# Recognition of PtsN by a designed nanobody

The starting design is a nanobody that rests all three of its binding loops on PtsN, the PTS IIA-like nitrogen regulatory protein of Pseudomonadota.

Target sequence: MLLSDLLSLDRVLPNVRANSKKRLLELISEELVRNDESLNSREIFESLCARERLGSTGLGNGVAIPHGRISENATVQAIFVKLSKPLAFDAQDGKPVDLLFALVVPQNCSSDHLKLLSQVAEQFSDPQLLSQIRNSDEPAELLELLSGTQH

Starting nanobody: QVQLVESGGGLAKPGGSLRLSCVATGTISYLKRQGWYRQAPGKDRELVAEIYRYGSTKYADSVKGRFTISRDDAKNAVYLQMSDLKSEDTAVYYCNIKEIIVNGFFLTTSSYWGQGTRVTVSS

Predicted complex (target, then binder):
């Protein structure tokens, strides 16, 4: 499963504003369901929050990977968010976050879905990619960057 | 358990070259970064160079243009080509790997260090 298979232009959001972690997770949940009536934004939001309470999903270098579970009848859902202003996220390095890749997986997820989380974290470790992302506000360009680092 | 073995250190003259090698034994599933650090006598350990899974690199200002980091995935190895060596490059060089580990829904980082290889640059 490739990152390019998970994202479409409507799931790449540049210049988002949020004043708190909770509000940001709520916004992410609302956007994930915008074009898919089979998904439940409240369920996604509660799952993202429940995971975050176990420990921050902020990885450092301004990156977070919020993640959670959705109903077993849904497919894997992803969304990329670039914040216009960095937000305190309790990240491992103590720095605020401006780049988020949120991932929700079916409750009966296999090890392949957990490998996807590792792949996203590995990709977002790359400082050249992060710099290119931070220098672009165009959703199509951002989608291409997120898809084109799979060498 | 992952173990790192450095080699290639030794004595060099100013302007000379050395190539350091670091071979990992064991499985590294997902890479956060890997690189070389050095510690000169009486100083703190400092970053020399690091490389990321997709080929991005970062160098300390003091070595830019003289040192090159590279990776060979088939051999589980990372290399540091050192050129135009200076006496200030004298140090013990350490290989480091940071691995991403996912257990259930938790992401953690494990860090592995080699034993070090000594580089001495003297006229």
């Amino acid at each position: 499963m490739l990152l390019s298979d998970l994202l479409s232009l409507d799931r790449v959001l540049p210049n988002v504003r949020a004043n708190s972690k909770k509000r940001l997770l709520e916004l992410i949940s609302e956007e994930l369901v915008r074009n898919d009536e089979s998904l439940n934004s409240r369920e996604i939001f509660e799952s993202l929050c429940a995971r975050e309470r176990l420990g921050s999903t902020g990885l450092g270098n301004g990156v977070a990977i919020p993640h959670g579970r959705i109903s077993e009848n849904a497919t894997v859902q992803a969304i990329f968010v670039k914040l216009s202003k960095p937000l305190a996220f309790d990240a491992q390095d103590g720095k605020p976050v401006d780049l988020l890749f949120a991932l929700v997986v079916p409750q009966n997820c296999s090890s392949d879905h957990l490998k996807l989380l590792s792949q996203v974290a590995e990709q977002f470790s790359d400082p050249q990619l992060l710099s290119q992302i931070r220098n672009s506000d165009e959703p199509a360009e951002l989608l291409e960057l997120l898809s084109g680092t799979q060498h | 358990q992952v173990q790192l073995v450095e080699s290639g250190g030794g004595l060099a003259k100013p302007g000379g070259s050395l190539r350091l090698s670091c071979v990992a034994t064991g499985t590294i599933s997902y890479l956060k970064r890997q690189g070389w650090y050095r510690q000169a006598p009486g100083k703190d350990r400092e970053l020399v160079a690091e490389i990321y899974r997709y080929g991005s690199t970062k160098y300390a200002d003091s070595v830019k243009g003289r040192f090159t980091i590279s990776r060979d995935d088939a051999k589980n190895a990372v290399y540091l080509q050192m050129s135009d060596l200076k006496s200030e490059d004298t140090a013990v060089y350490y290989c480091n790997i940071k691995e991403i580990i996912v257990n259930g829904f938790f992401l953690t980082t494990s860090s592995y260090w080699g034993q070090g290889t000594r580089v001495t640059v003297s006229s």

Residues are numbered sequentially along each chain, without an antibody numbering scheme. In CDR1, Y30 lies against target S118 and Q119, and the backbone of L31 hydrogen-bonds to target E122 on the same helix. In CDR2, R53 forms a salt bridge with that glutamate, while Y52, Y54 and S56 cover target Q123 and S125 through Q128. CDR3 sets I100, V102 and L107 along the helix, F106 against target R51 and L54, and F105 among target H67, G68, R69, V105 and L114.

All structures and binding effects described here are computed, and none has been measured. Each trial edits the baseline, meaning the best design so far.

## Trial 1: L31→G

L31→G in CDR1 is predicted to impair binding. The leucine bonds to target E122 through its backbone, which glycine could do in principle, yet the variant has no reliable placement. The side chain may help hold that backbone in position.

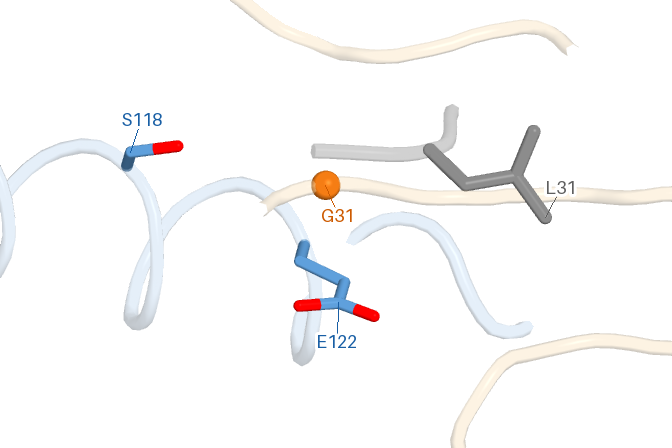
L31→G near target S118 and E122, with the old side chain gray, the new one orange and target residues blue. Here and below, any dashes link polar atoms that lie close in one sampled model; the text counts only contacts that most of the models share.

## Trial 2: L31→G/E99→Q

With L31→G/E99→Q, predicted affinity is lower. Of the two original residues, only L31 has a steady target contact, its bond to E122. The variant's pose is uncertain, and this pairing alone cannot apportion the loss.

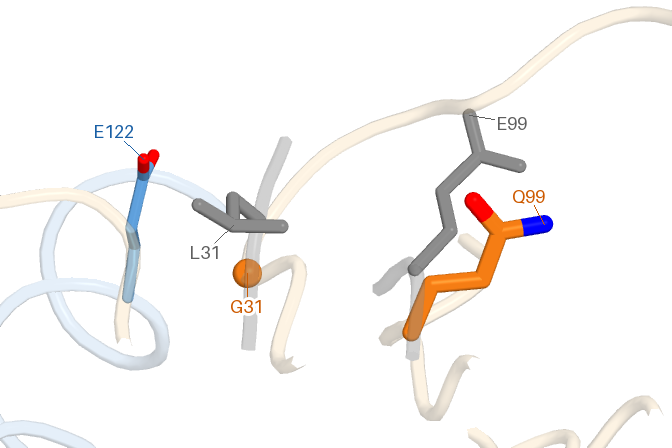
L31→G/E99→Q, shown with target E122.

## Trial 3: E99→Q

E99→Q on its own makes the nanobody less likely to bind, by the model. The edit removes a charge from a CDR3 residue with no lasting target contact, and no dependable pose results. The contacts do not explain why.

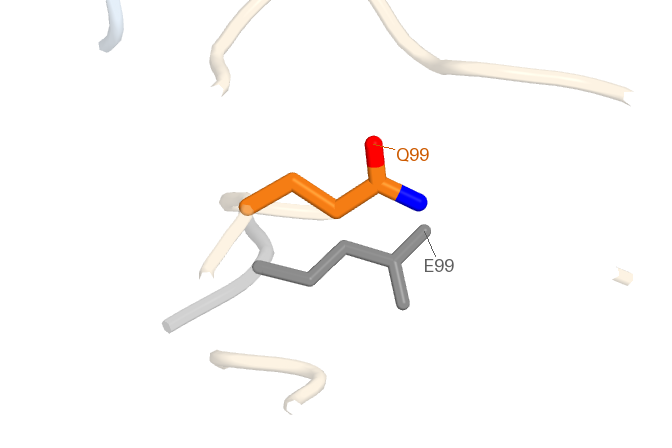
E99→Q, with no target residue near enough to draw.

## Trial 4: S56→N/I100→Y

The modelled interface deteriorates with S56→N/I100→Y. In the baseline, S56 hydrogen-bonds to target D126 and Q128, and I100 rests on target A121 and E122. Both replacements are larger, so crowding at either site could explain why the variant cannot be placed reliably.

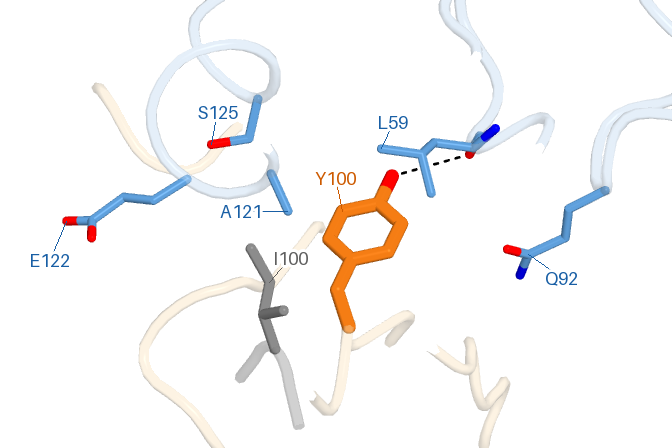
I100→Y among target L59, Q92, A121, E122 and S125.

## Trial 5: R53→H

Predicted affinity is lower after R53→H in CDR2. Arginine lies against target E122 and pairs with its charge. Histidine is shorter and mostly neutral at physiological pH, so it probably cannot sustain the salt bridge, and no clear binding mode emerges.

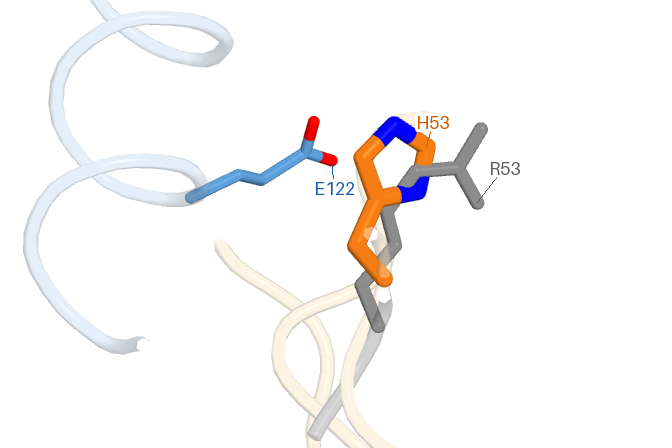
R53→H beside target E122.

## Trial 6: I100→M/G104→Y

Together, I100→M/G104→Y are predicted to impair binding. Flexible methionine replaces the branched side chain on target A121 and E122, and a large ring replaces a glycine that only grazes target L114. Either might disturb the fit of CDR3, but the resulting pose is too uncertain to tell.

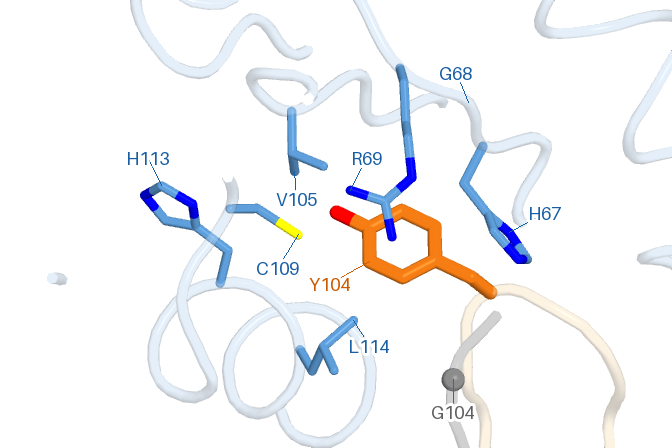
G104→Y laid onto the earlier design's pose, near target H67, G68, R69, H113 and L114.

## Trial 7: L31→W

By the model, L31→W leaves the design less likely to bind. No trustworthy pose shows whether the backbone bond to target E122 survives. Since both glycine and tryptophan fall short, leucine's intermediate size may be what supports this part of CDR1.

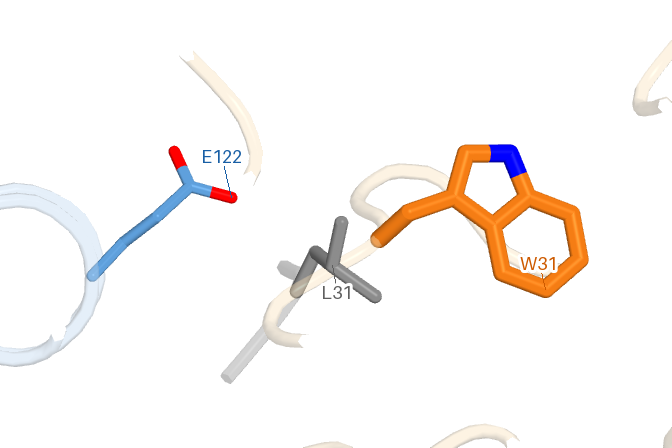
L31→W superimposed on the earlier pose, with target E122.

## Trial 8: L107→D

L107→D in CDR3 lowers predicted affinity. The leucine makes a nonpolar contact with target L117, whereas the aspartate variant has no settled position. A carboxylate is costly to strip of water beside a hydrophobic surface, which is a likely reason.

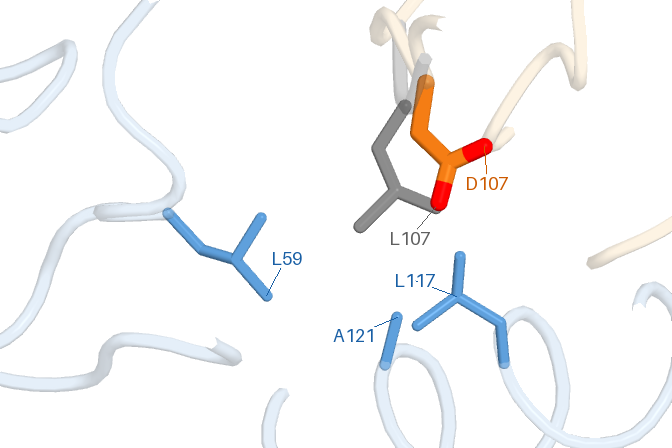
L107→D laid onto the earlier pose, with target L59, L117 and A121.

## Trial 9: Y52→P/I100→F

Under Y52→P/I100→F, the modelled interface deteriorates. Proline removes the ring covering target S125, D126 and P127 and constrains the backbone, while phenylalanine adds bulk where isoleucine meets target A121 and E122. The complex is poorly defined, and the two effects cannot be separated.

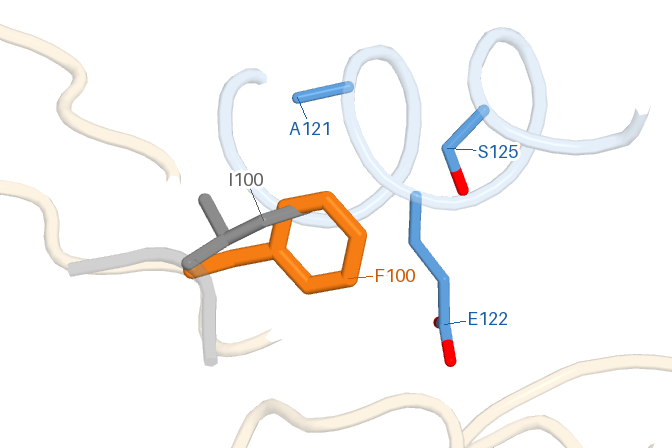
I100→F near target A121, E122 and S125.

## Trial 10: Y52→W

The aromatic exchange Y52→W is predicted to impair binding. Tyrosine fits against target S125, D126 and P127, but the tryptophan variant finds no convincing pose. Its double ring may be too large for this site.

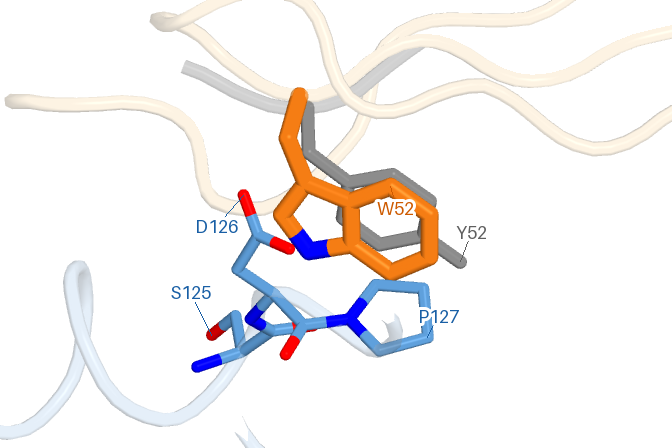
Y52→W superimposed on the earlier pose, with target S125, D126 and P127.

## Trial 11: N103→P

N103→P in CDR3 is predicted to improve binding greatly, and the variant becomes the baseline. Neither asparagine nor proline touches the target consistently. The gains appear elsewhere: binder K32 hydrogen-bonds to the backbone of target L59, and binder L107 reaches target I65. Proline restricts backbone rotation, so it plausibly favors a loop shape that seats other residues better.

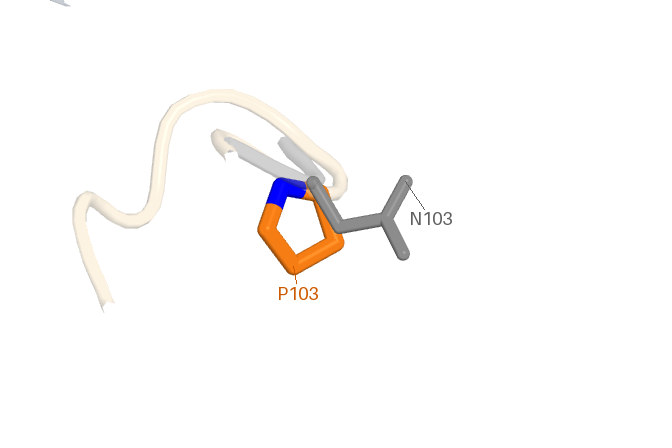
N103→P, with no target residue close enough to show.

## Trial 12: Y52→F

Adding Y52→F to the new baseline makes predicted affinity much lower. The tyrosine here lies against target S125 and P127, and without its hydroxyl the nanobody cannot be placed with confidence. No hydrogen bond from that hydroxyl to the target is evident, so the contacts leave the size of the loss unexplained.

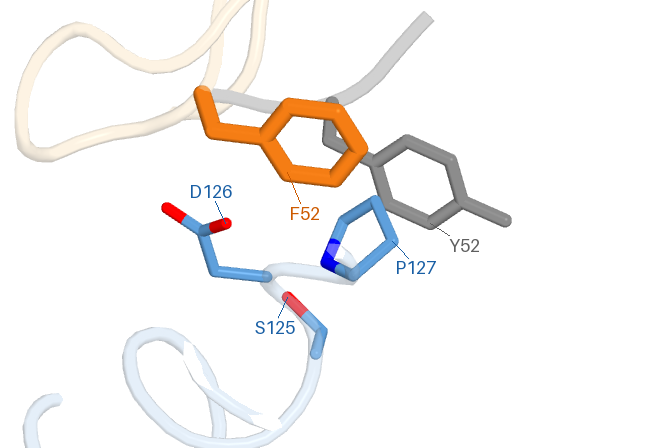
Y52→F beside target S125, D126 and P127.

## Trial 13: Y52→F/Y54→T

With Y52→F/Y54→T, predicted affinity is higher, and both edits join P103 in the baseline. F52 keeps the contact with target P127 but gives up S125. Where Y54 leans on target Q123, T54 instead touches and hydrogen-bonds to target D126. Binder K58 also comes to rest on target P127.

Comparison with trial 12 shows that Y54→T turns a large predicted loss into a gain when F52 is present. Its short side chain and hydroxyl may let CDR2 settle against the aspartate. Its effect alongside Y52 is untested.

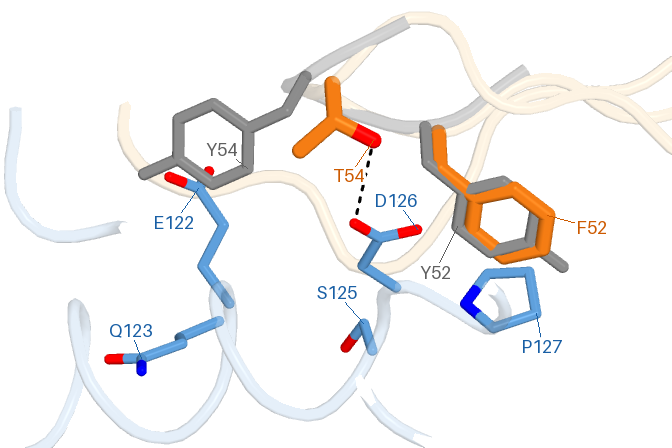
Y52→F/Y54→T with target E122, Q123, S125, D126 and P127.

## Trial 14: S56→N/I100→Y

On this baseline, S56→N/I100→Y makes binding far less likely, by the model. S56 now touches target P127 as well as bonding to D126 and Q128, and I100 fits against target S118, A121 and E122. As in trial 4, the variant lacks a reliable pose, suggesting that at least one site has little room for a larger residue.

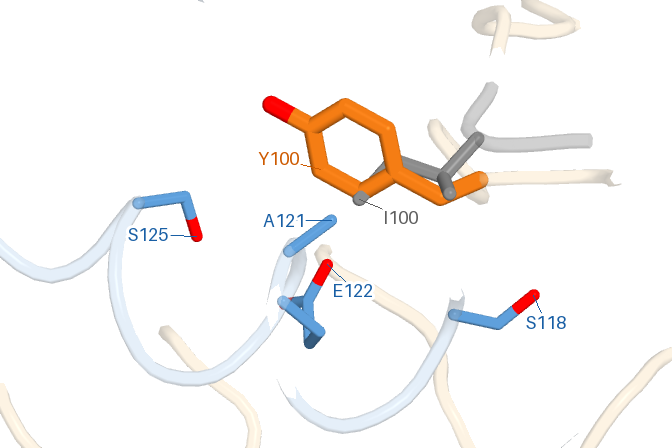
I100→Y beside target S118, A121, E122 and S125.

## Trial 15: L31→G/I100→Y

The modelled interface deteriorates sharply with L31→G/I100→Y. Y100 retains the isoleucine's contacts with target S118, A121 and E122, but G31 loses the backbone bond and only brushes E122. Binder Y30 also loses its packing against target S118, Q119 and E122, while binder V102 gains target L114. The lost contacts cluster in CDR1, although either edit could contribute.

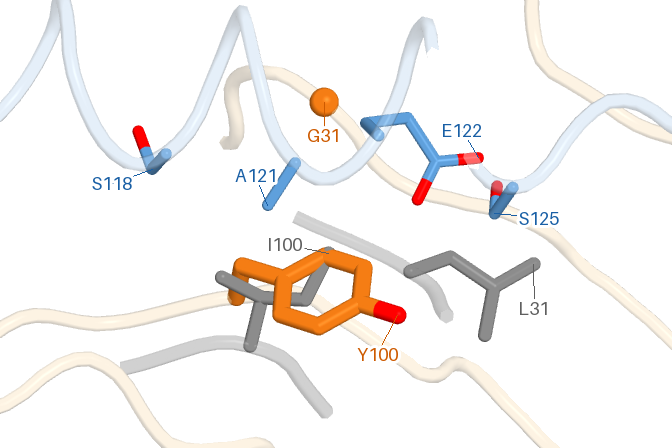
L31→G/I100→Y with target S118, A121, E122 and S125.

## Trial 16: L31→G

Applied alone to the same baseline, L31→G gives much lower predicted affinity. G31 only grazes target S118, and target E122 loses its hydrogen bond from position 31, its contact with binder Y30 and its salt bridge with binder R53. The bond from binder K32 to target L59 also disappears.

New contacts from binder F52, T57 and V102 to target D126, Q128 and L114, respectively, do not compensate. Glycine thus suffices for a large predicted loss without I100→Y, perhaps because leucine helps organize the surrounding contacts.

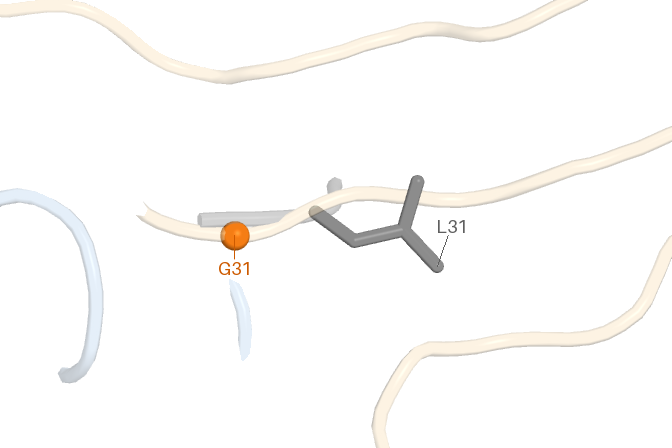
L31→G with the old binder laid onto the new pose and no target residue near enough to draw.

## The resulting design and what PtsN asks of a binder

The best design comes from trial 13. It carries Y52→F/Y54→T/N103→P and is predicted to bind far better than the start, with a confidently modelled interface.

Final nanobody: QVQLVESGGGLAKPGGSLRLSCVATGTISYLKRQGWYRQAPGKDRELVAEIFRTGSTKYADSVKGRFTISRDDAKNAVYLQMSDLKSEDTAVYYCNIKEIIVPGFFLTTSSYWGQGTRVTVSS

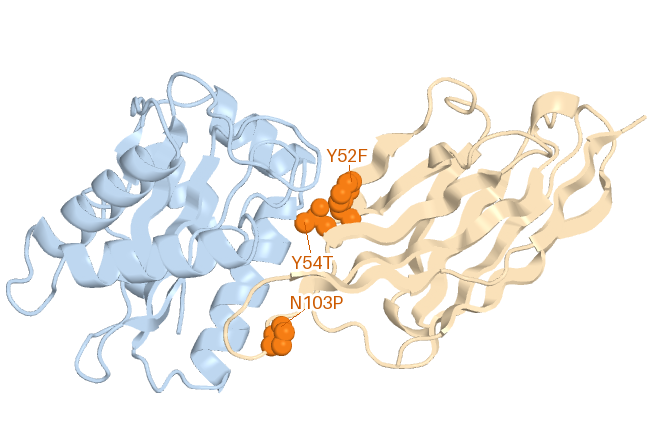
The final complex, with the target pale blue, the binder pale orange and side chains that differ from the start as orange spheres.

The predictions favor polar partners for two acidic target residues. Target E122 takes a salt bridge from binder R53 and a backbone hydrogen bond from L31, with aromatic Y30 alongside. Target D126 takes hydrogen bonds from the small hydroxyl-bearing binder residues T54 and S56, while binder F52 and K58 cover neighboring P127. Binder K32 adds bonds to target L59 and Q92.

In CDR3, they favor hydrophobic side chains on a loop with proline at 103. Branched I100 and V102 follow the target helix, F105 contacts a broad patch including target H67, V105 and L114, and F106 covers target R51 and L54. L107 meets target L59, I65, L117 and A121, and now makes the backbone bonds to target R51 and H67 that F105 makes at the start. Several of these positions, including 102, 105 and 106, are never edited, so their roles rest on modelled contacts alone.

The predictions disfavor glycine or tryptophan at binder position 31, histidine at 53, glutamine at 99 and aspartate at 107. At 52, tryptophan is disfavored, and phenylalanine is favored only alongside T54. Every variant replacing I100 fares worse, but each carries a second edit, so keeping isoleucine there is a cautious choice rather than an established requirement.